Designing a minibinder against a DjlA domain protein

A tryptophan on a helix, with a serine and an arginine on the next turns, is the most distinctive residue of this binding site. The target is a co-chaperone DjlA N-terminal domain-containing protein from a Flavobacteriales bacterium, and the binder is a helical minibinder of 63 residues.

Target sequence: MNTGTNERATDLTYEDRYRSLGYLFYSIAACDRSIIQAEIDALKEMTARHWLMEDRSYDELGIESARYIDIAFDHALEQRLSSKDAYARFVEDQLREPRRFDGWTKSLILRTAVEIAKASGSVNRAEAMRIGDLQKLLGLHHA

Starting binder: MTEREFFRIAYSVAAAFAEKYGLTAFEIHEAWELAEEKAAKGELNYESAEEIGREIVERLLQQ

All structures and binding effects here are computed, not measured, and may be mistaken. Each mutant is compared with the parent sequence, the best design up to that point. Among the residues discussed, those numbered 36 or below are the binder's and the rest are the target's.

At the start, binder helix 1 sets R8 and Y11 against the target tryptophan, W104, while R4 and R8 form salt bridges with target E54. On helix 2, F26 lies among target V114, V123, A128 and I131, W32 rests against W104, S107 and R111, and E33 and E36 pair with K118 and R111 respectively.

The first mutant changes E to D at position 3 and Y to Q at position 11. Against the target, it is predicted to perform worse than the parent sequence. E3 has no lasting contact, whereas the Y11 ring lies against target W104 and S107. Losing the ring may be the cost, but the mutant cannot be placed reliably on the target, so its contacts are unknown.

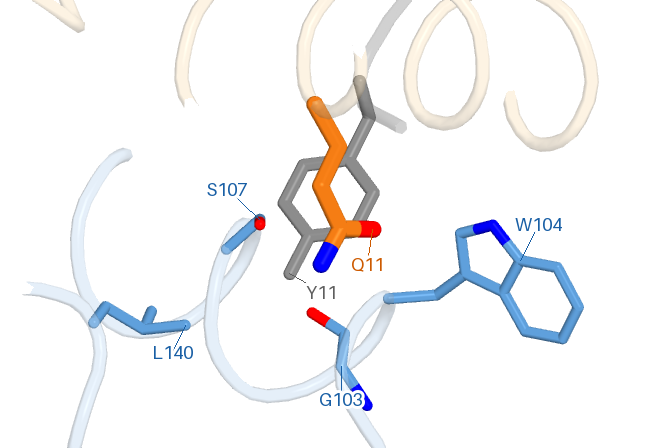
Y to Q at position 11 near target W104 and S107, with the old side chain gray, the new one orange and target residues blue. Throughout, dashed lines are the polar contacts of just the one model drawn; a bond that most other predictions lack is treated as absent in the text.

F to W at position 7, together with F to V at position 26, yields a much looser predicted binder. F7 only grazes target W104, while F26 covers a hydrophobic patch. No dependable complex emerges, but valine is plausibly too short to replace that ring.

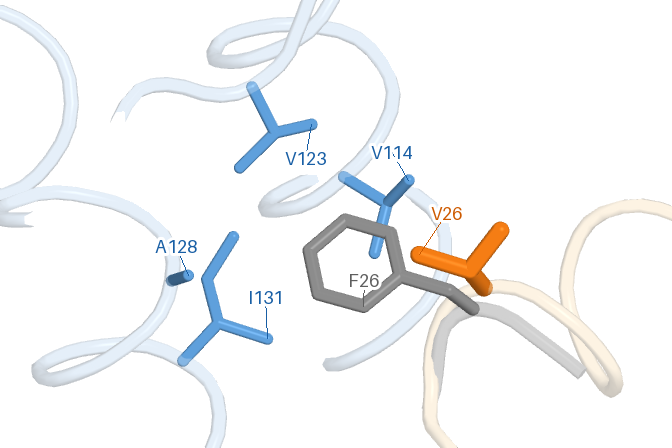
F to V at position 26, with target V114, V123, A128 and I131.

With F to E at position 26 and W to F at position 32, the modelled binding is far less favorable than the parent's. One mutation offers a charge to the hydrophobic patch, and the other shrinks the ring beside target W104 and R111. Either could hurt, and the binder's position is left uncertain.

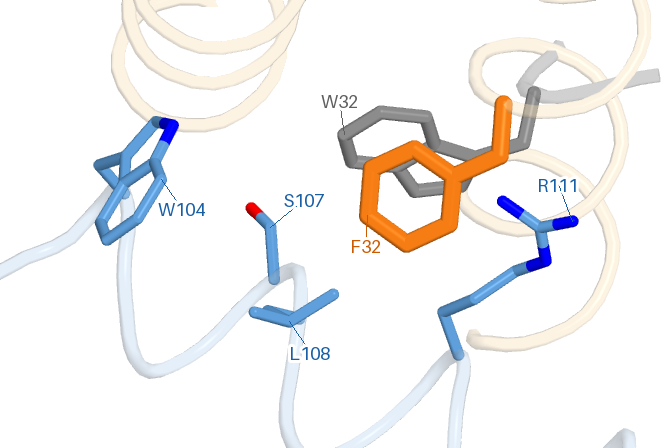
W to F at position 32, with target W104, S107, L108 and R111.

The expected consequence of R to L at position 8 and G to A at position 22 is greatly weakened binding. Leucine cannot keep the salt bridge to target E54. G22 merely brushes target H141 and H142, but it sits in a loop, where glycine permits backbone angles that alanine resists. Without a trustworthy pose, neither explanation can be confirmed.

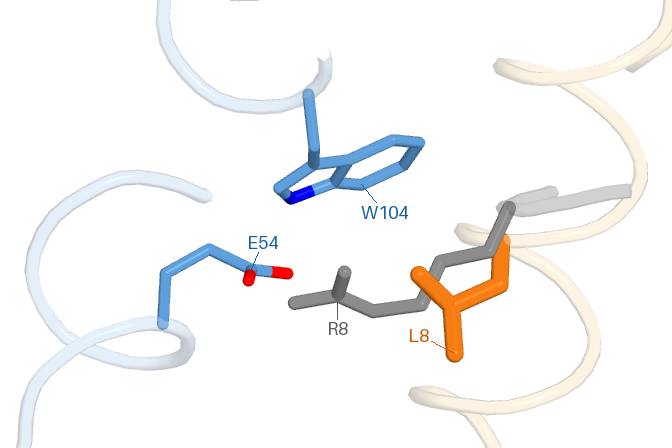
R to L at position 8, with the mutant laid onto the earlier design's pose beside target E54 and W104.

Carrying R to E at position 8 and Y to D at position 11, the binder is predicted to be about as strong as the parent sequence, which is retained. The salt bridge from position 8 disappears, and binder E33 comes near the like charge of target E115. Yet both new residues still touch target W104, and D11 hydrogen bonds to S107, which may compensate.

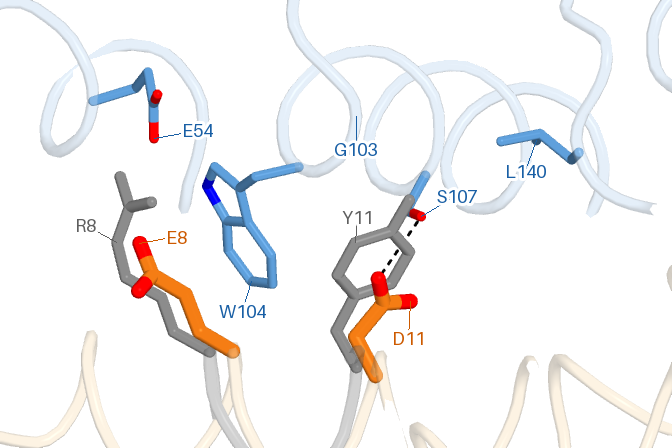
Y to D at position 11 and R to E at position 8, with target E54, W104 and S107.

A to Q at position 18 with E to D at position 36 is computed to be strongly affinity-enhancing. On helix 1, A18 only skims target H141, while Q18 reaches lightly toward L110, Q135 and L140. D36 keeps the salt bridge to target R111 with a shorter side chain. Elsewhere, binder E3 and R4 gain contact with target M53, and F7 with H50, while H29 loses its hold on E115. These scattered changes suggest that the binder settles differently, though neither mutation can be credited alone. This mutant becomes the parent sequence.

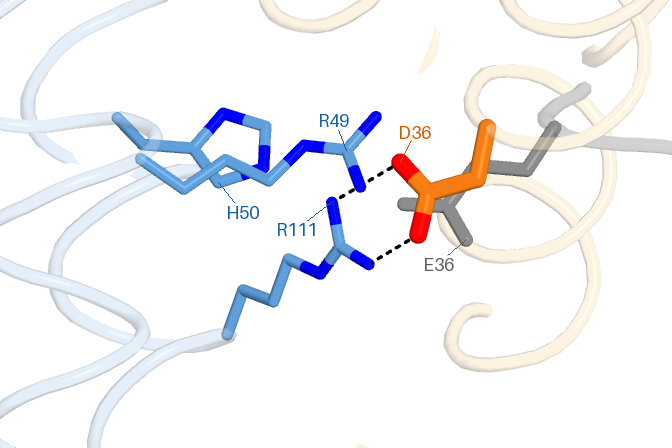
E to D at position 36, with target R49, H50 and R111.

The mutant with R to S at position 4 and A to V at position 25 performs far worse than this new parent in the prediction. S4 still touches target M53 and hydrogen bonds to E54. On helix 2, A25 rests against target L110 and makes a backbone hydrogen bond to Q135, whereas V25 leans on V114 and Q135 without that bond. Binder Y11 also loses hydrogen bonds to target H50 and S107, so the branched valine may be nudging the binder out of place.

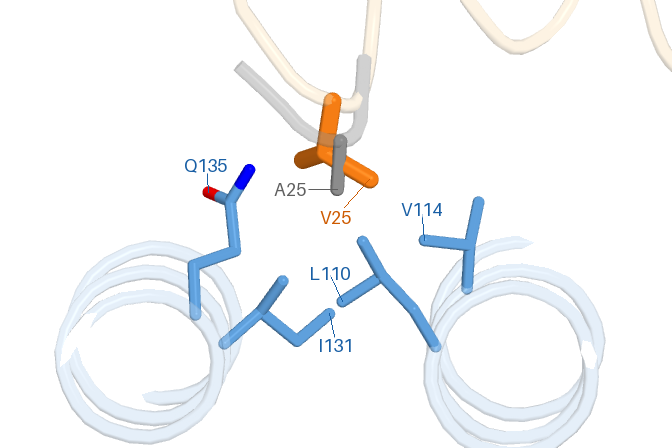
A to V at position 25, with target L110, V114, I131 and Q135.

Applying A to F at position 25 and W to N at position 32 gives a much looser binder in the model. Phenylalanine may crowd the space beside target L110, and asparagine lacks the broad surface that W32 now lays against L110, R111 and V114. Both are inferences, since no reliable arrangement is found.

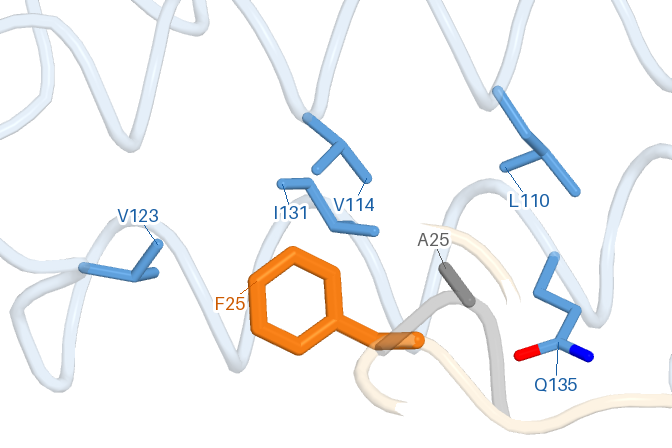
A to F at position 25, with target L110, V114, I131 and Q135.

In the computed complex, the mutant with R to L at position 4 and F to V at position 26 binds far less favorably than the parent. L4 keeps target M53 but loses E54, and V26 makes no steady contact with the patch that F26 covers. Binder Y11 also loses its hydrogen bond to target H50. Again, valine seems too small for position 26.

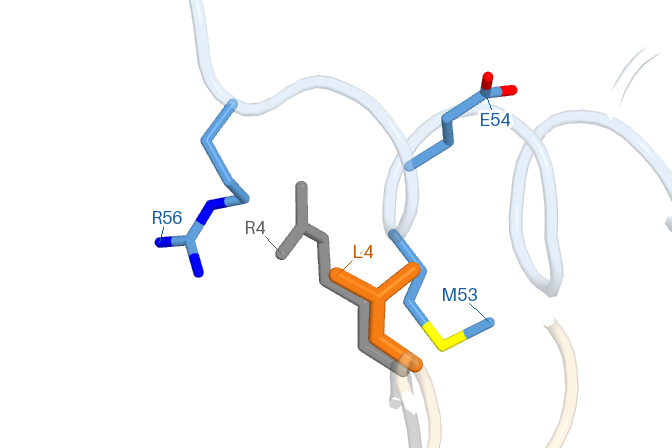
R to L at position 4, with target M53, E54 and R56.

The predicted consequence of F to W at position 7 and E to D at position 33 is roughly preserved binding. W7 meets target H50 and M53 as F7 does, and binder Y11 gains packing against H50. Position 33 trades a faint contact with target K118 for a place near the negative E115. A small gain and a repulsion may cancel, and the parent stays unchanged.

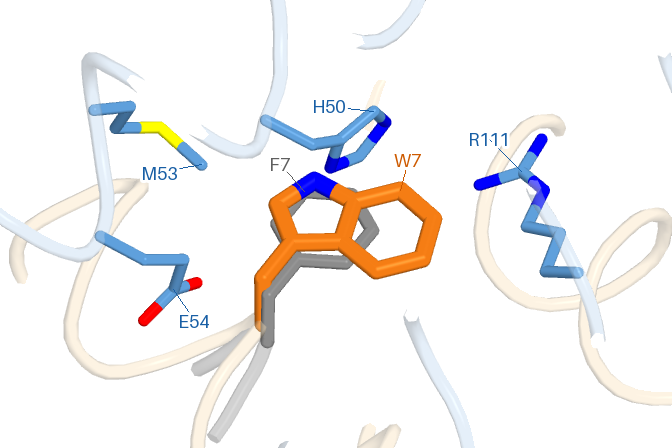
F to W at position 7, with target H50 and M53.

With Y to H at position 11 and Q to A at position 18, the binder is expected to be much weaker than the parent. Y11 now hydrogen bonds to target H50 and R111, makes a backbone hydrogen bond to S107, and nestles among W104, S107, L108 and R111. The smaller histidine keeps only the packing against W104 and S107, and A18 gives up the light contacts of Q18.

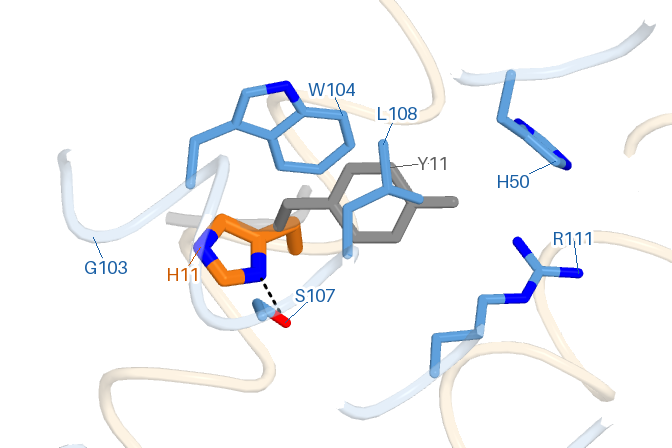
Y to H at position 11, with target H50, W104, S107, L108 and R111.

R to W at position 4 with E to F at position 19 is modelled as affinity-reducing. W4 touches target M53 but loses the hydrogen bond to the E54 backbone. On helix 1, position 19 shifts from target L140 to H142, and F7 loses M53. The added rings apparently fail to repay those losses.

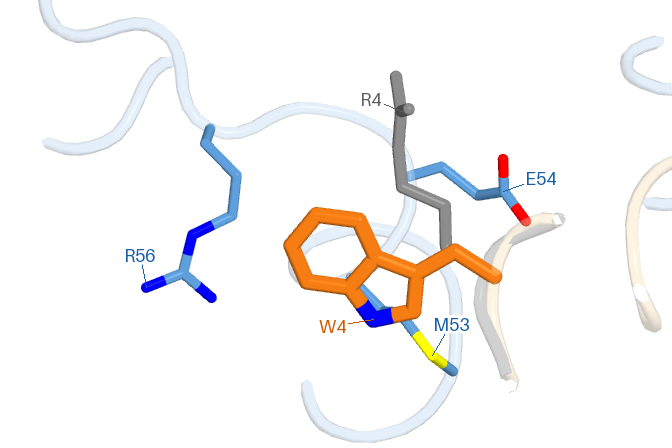
R to W at position 4, with target M53, E54 and R56.

The mutant with R to E at position 4 and Y to Q at position 11 is predicted to perform far worse than the parent. Its placement is uncertain, but glutamate could repel target E54, and glutamine is unlikely to reproduce the tyrosine's combination of packing and hydrogen bonds.

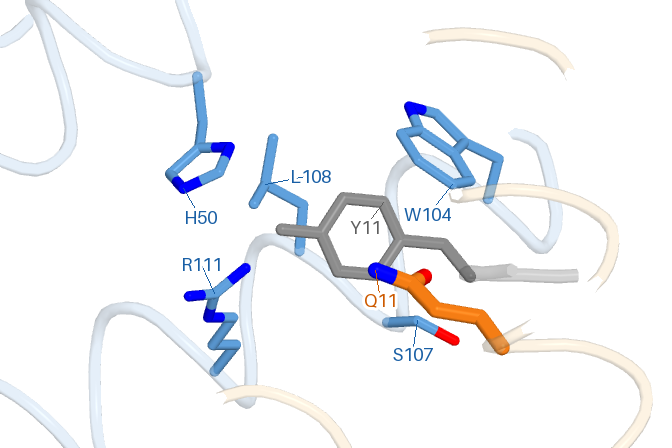
Y to Q at position 11, with target H50, W104, S107, L108 and R111.

F to W at position 7, combined with E to R at position 19, yields a tighter predicted binder. W7 holds target H50 and M53, and R19 lies along the target loop at G139 and L140, where E19 meets only L140. Binder Y11 gains packing against target H50, Q18 settles onto L140, and H29 regains its hydrogen bond to E115. The earlier neutral result with W7 hints that R19 matters, but that mutant also carries D33, so the credit remains shared. Both mutations enter the parent sequence.

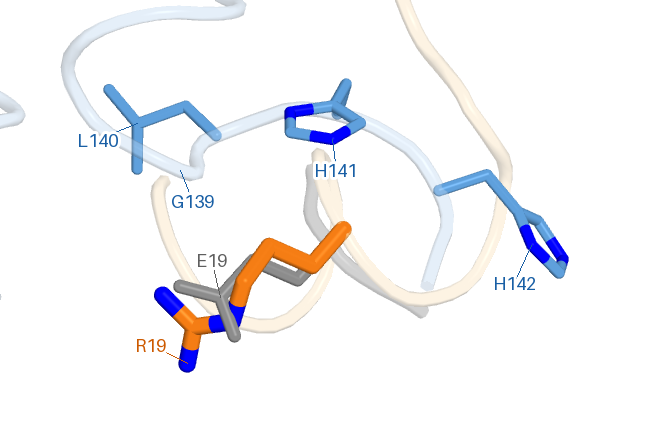
E to R at position 19, with target G139, L140, H141 and H142.

With Y to S at position 11 and S to W at position 12, modelled binding is far less favorable than in the updated parent. Of the tyrosine's partners, serine keeps only target W104. S12 brushes W104, but W12 finds no stable contact, so a ring next door seems no substitute. Binder W32 also loses its hydrogen bond to target S107 and its contact with L110.

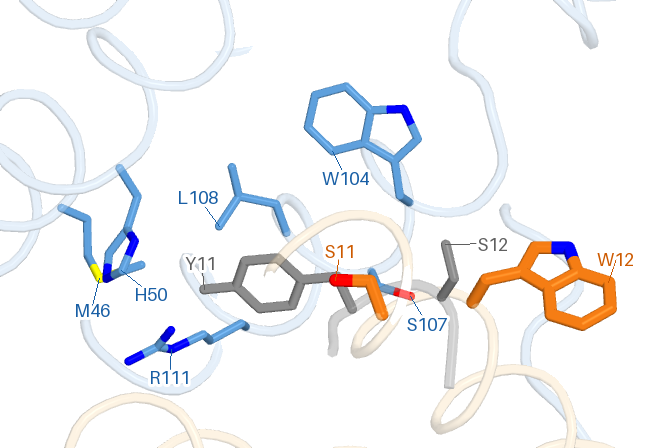
Y to S at position 11 and S to W at position 12, with target H50, W104, S107 and R111.

The computed consequence of Q to S at position 18 and D to S at position 36 is much weaker binding. S18 hydrogen bonds to the backbone of target L140 but gives up packing against Q135 and L140. S36 replaces the salt bridge to target R111 with a hydrogen bond. The new bonds appear to be worth less than the surface and charge they replace.

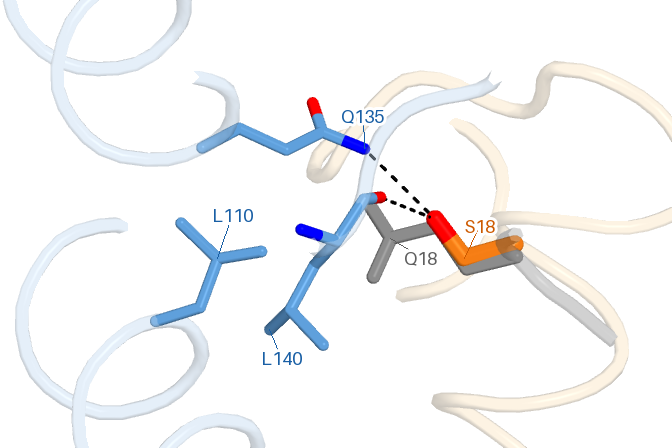
Q to S at position 18, with target L110, Q135 and L140.

Carrying Q to K at position 18 and D to N at position 36, the binder is expected to be far weaker than the parent. Lysine would bring a charge beside target L140, and asparagine keeps the size of aspartate without its charge attraction to R111. The complex cannot be modelled with confidence, so the cause remains open.

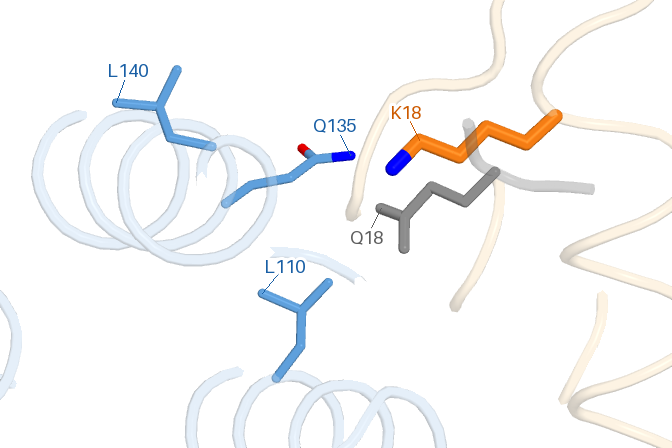
Q to K at position 18, with target L110, Q135 and L140.

The best design overall carries F to W at position 7, A to Q at position 18, E to R at position 19 and E to D at position 36. It is predicted to bind far better than the start, with a confidently modelled interface.

Final binder: MTEREFWRIAYSVAAAFQRKYGLTAFEIHEAWELADEKAAKGELNYESAEEIGREIVERLLQQ

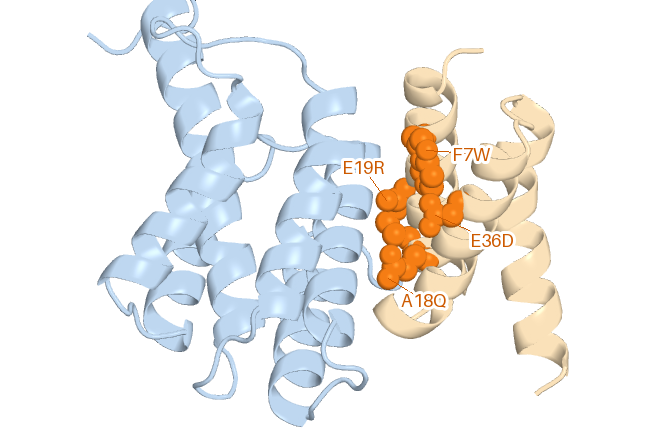
The whole final complex, with the target pale blue, the binder pale orange and side chains that differ from the start as orange spheres.

Because the mutations come in pairs, preferences at single positions are inferred. On binder helix 1, the predictions favor arginine at position 4 for target M53 and E54, an aromatic ring at 7 for H50 and M53, and tyrosine at 11 between H50, W104 and R111. Aspartate at 11 is tolerated alongside E8 in the starting binder, but every mutant with glutamine, histidine or serine there fares worse. Glutamine at 18 and arginine at 19 supply long side chains for the region around target L140.

On helix 2, the predictions favor a small alanine at 25 beside target L110, phenylalanine at 26 on the hydrophobic patch, tryptophan at 32 across L110, R111 and V114, and aspartate at 36 paired with R111. They argue against adding bulk at 25, shrinking the rings at 26 and 32, replacing the arginine at 4, or removing the negative charge at 36.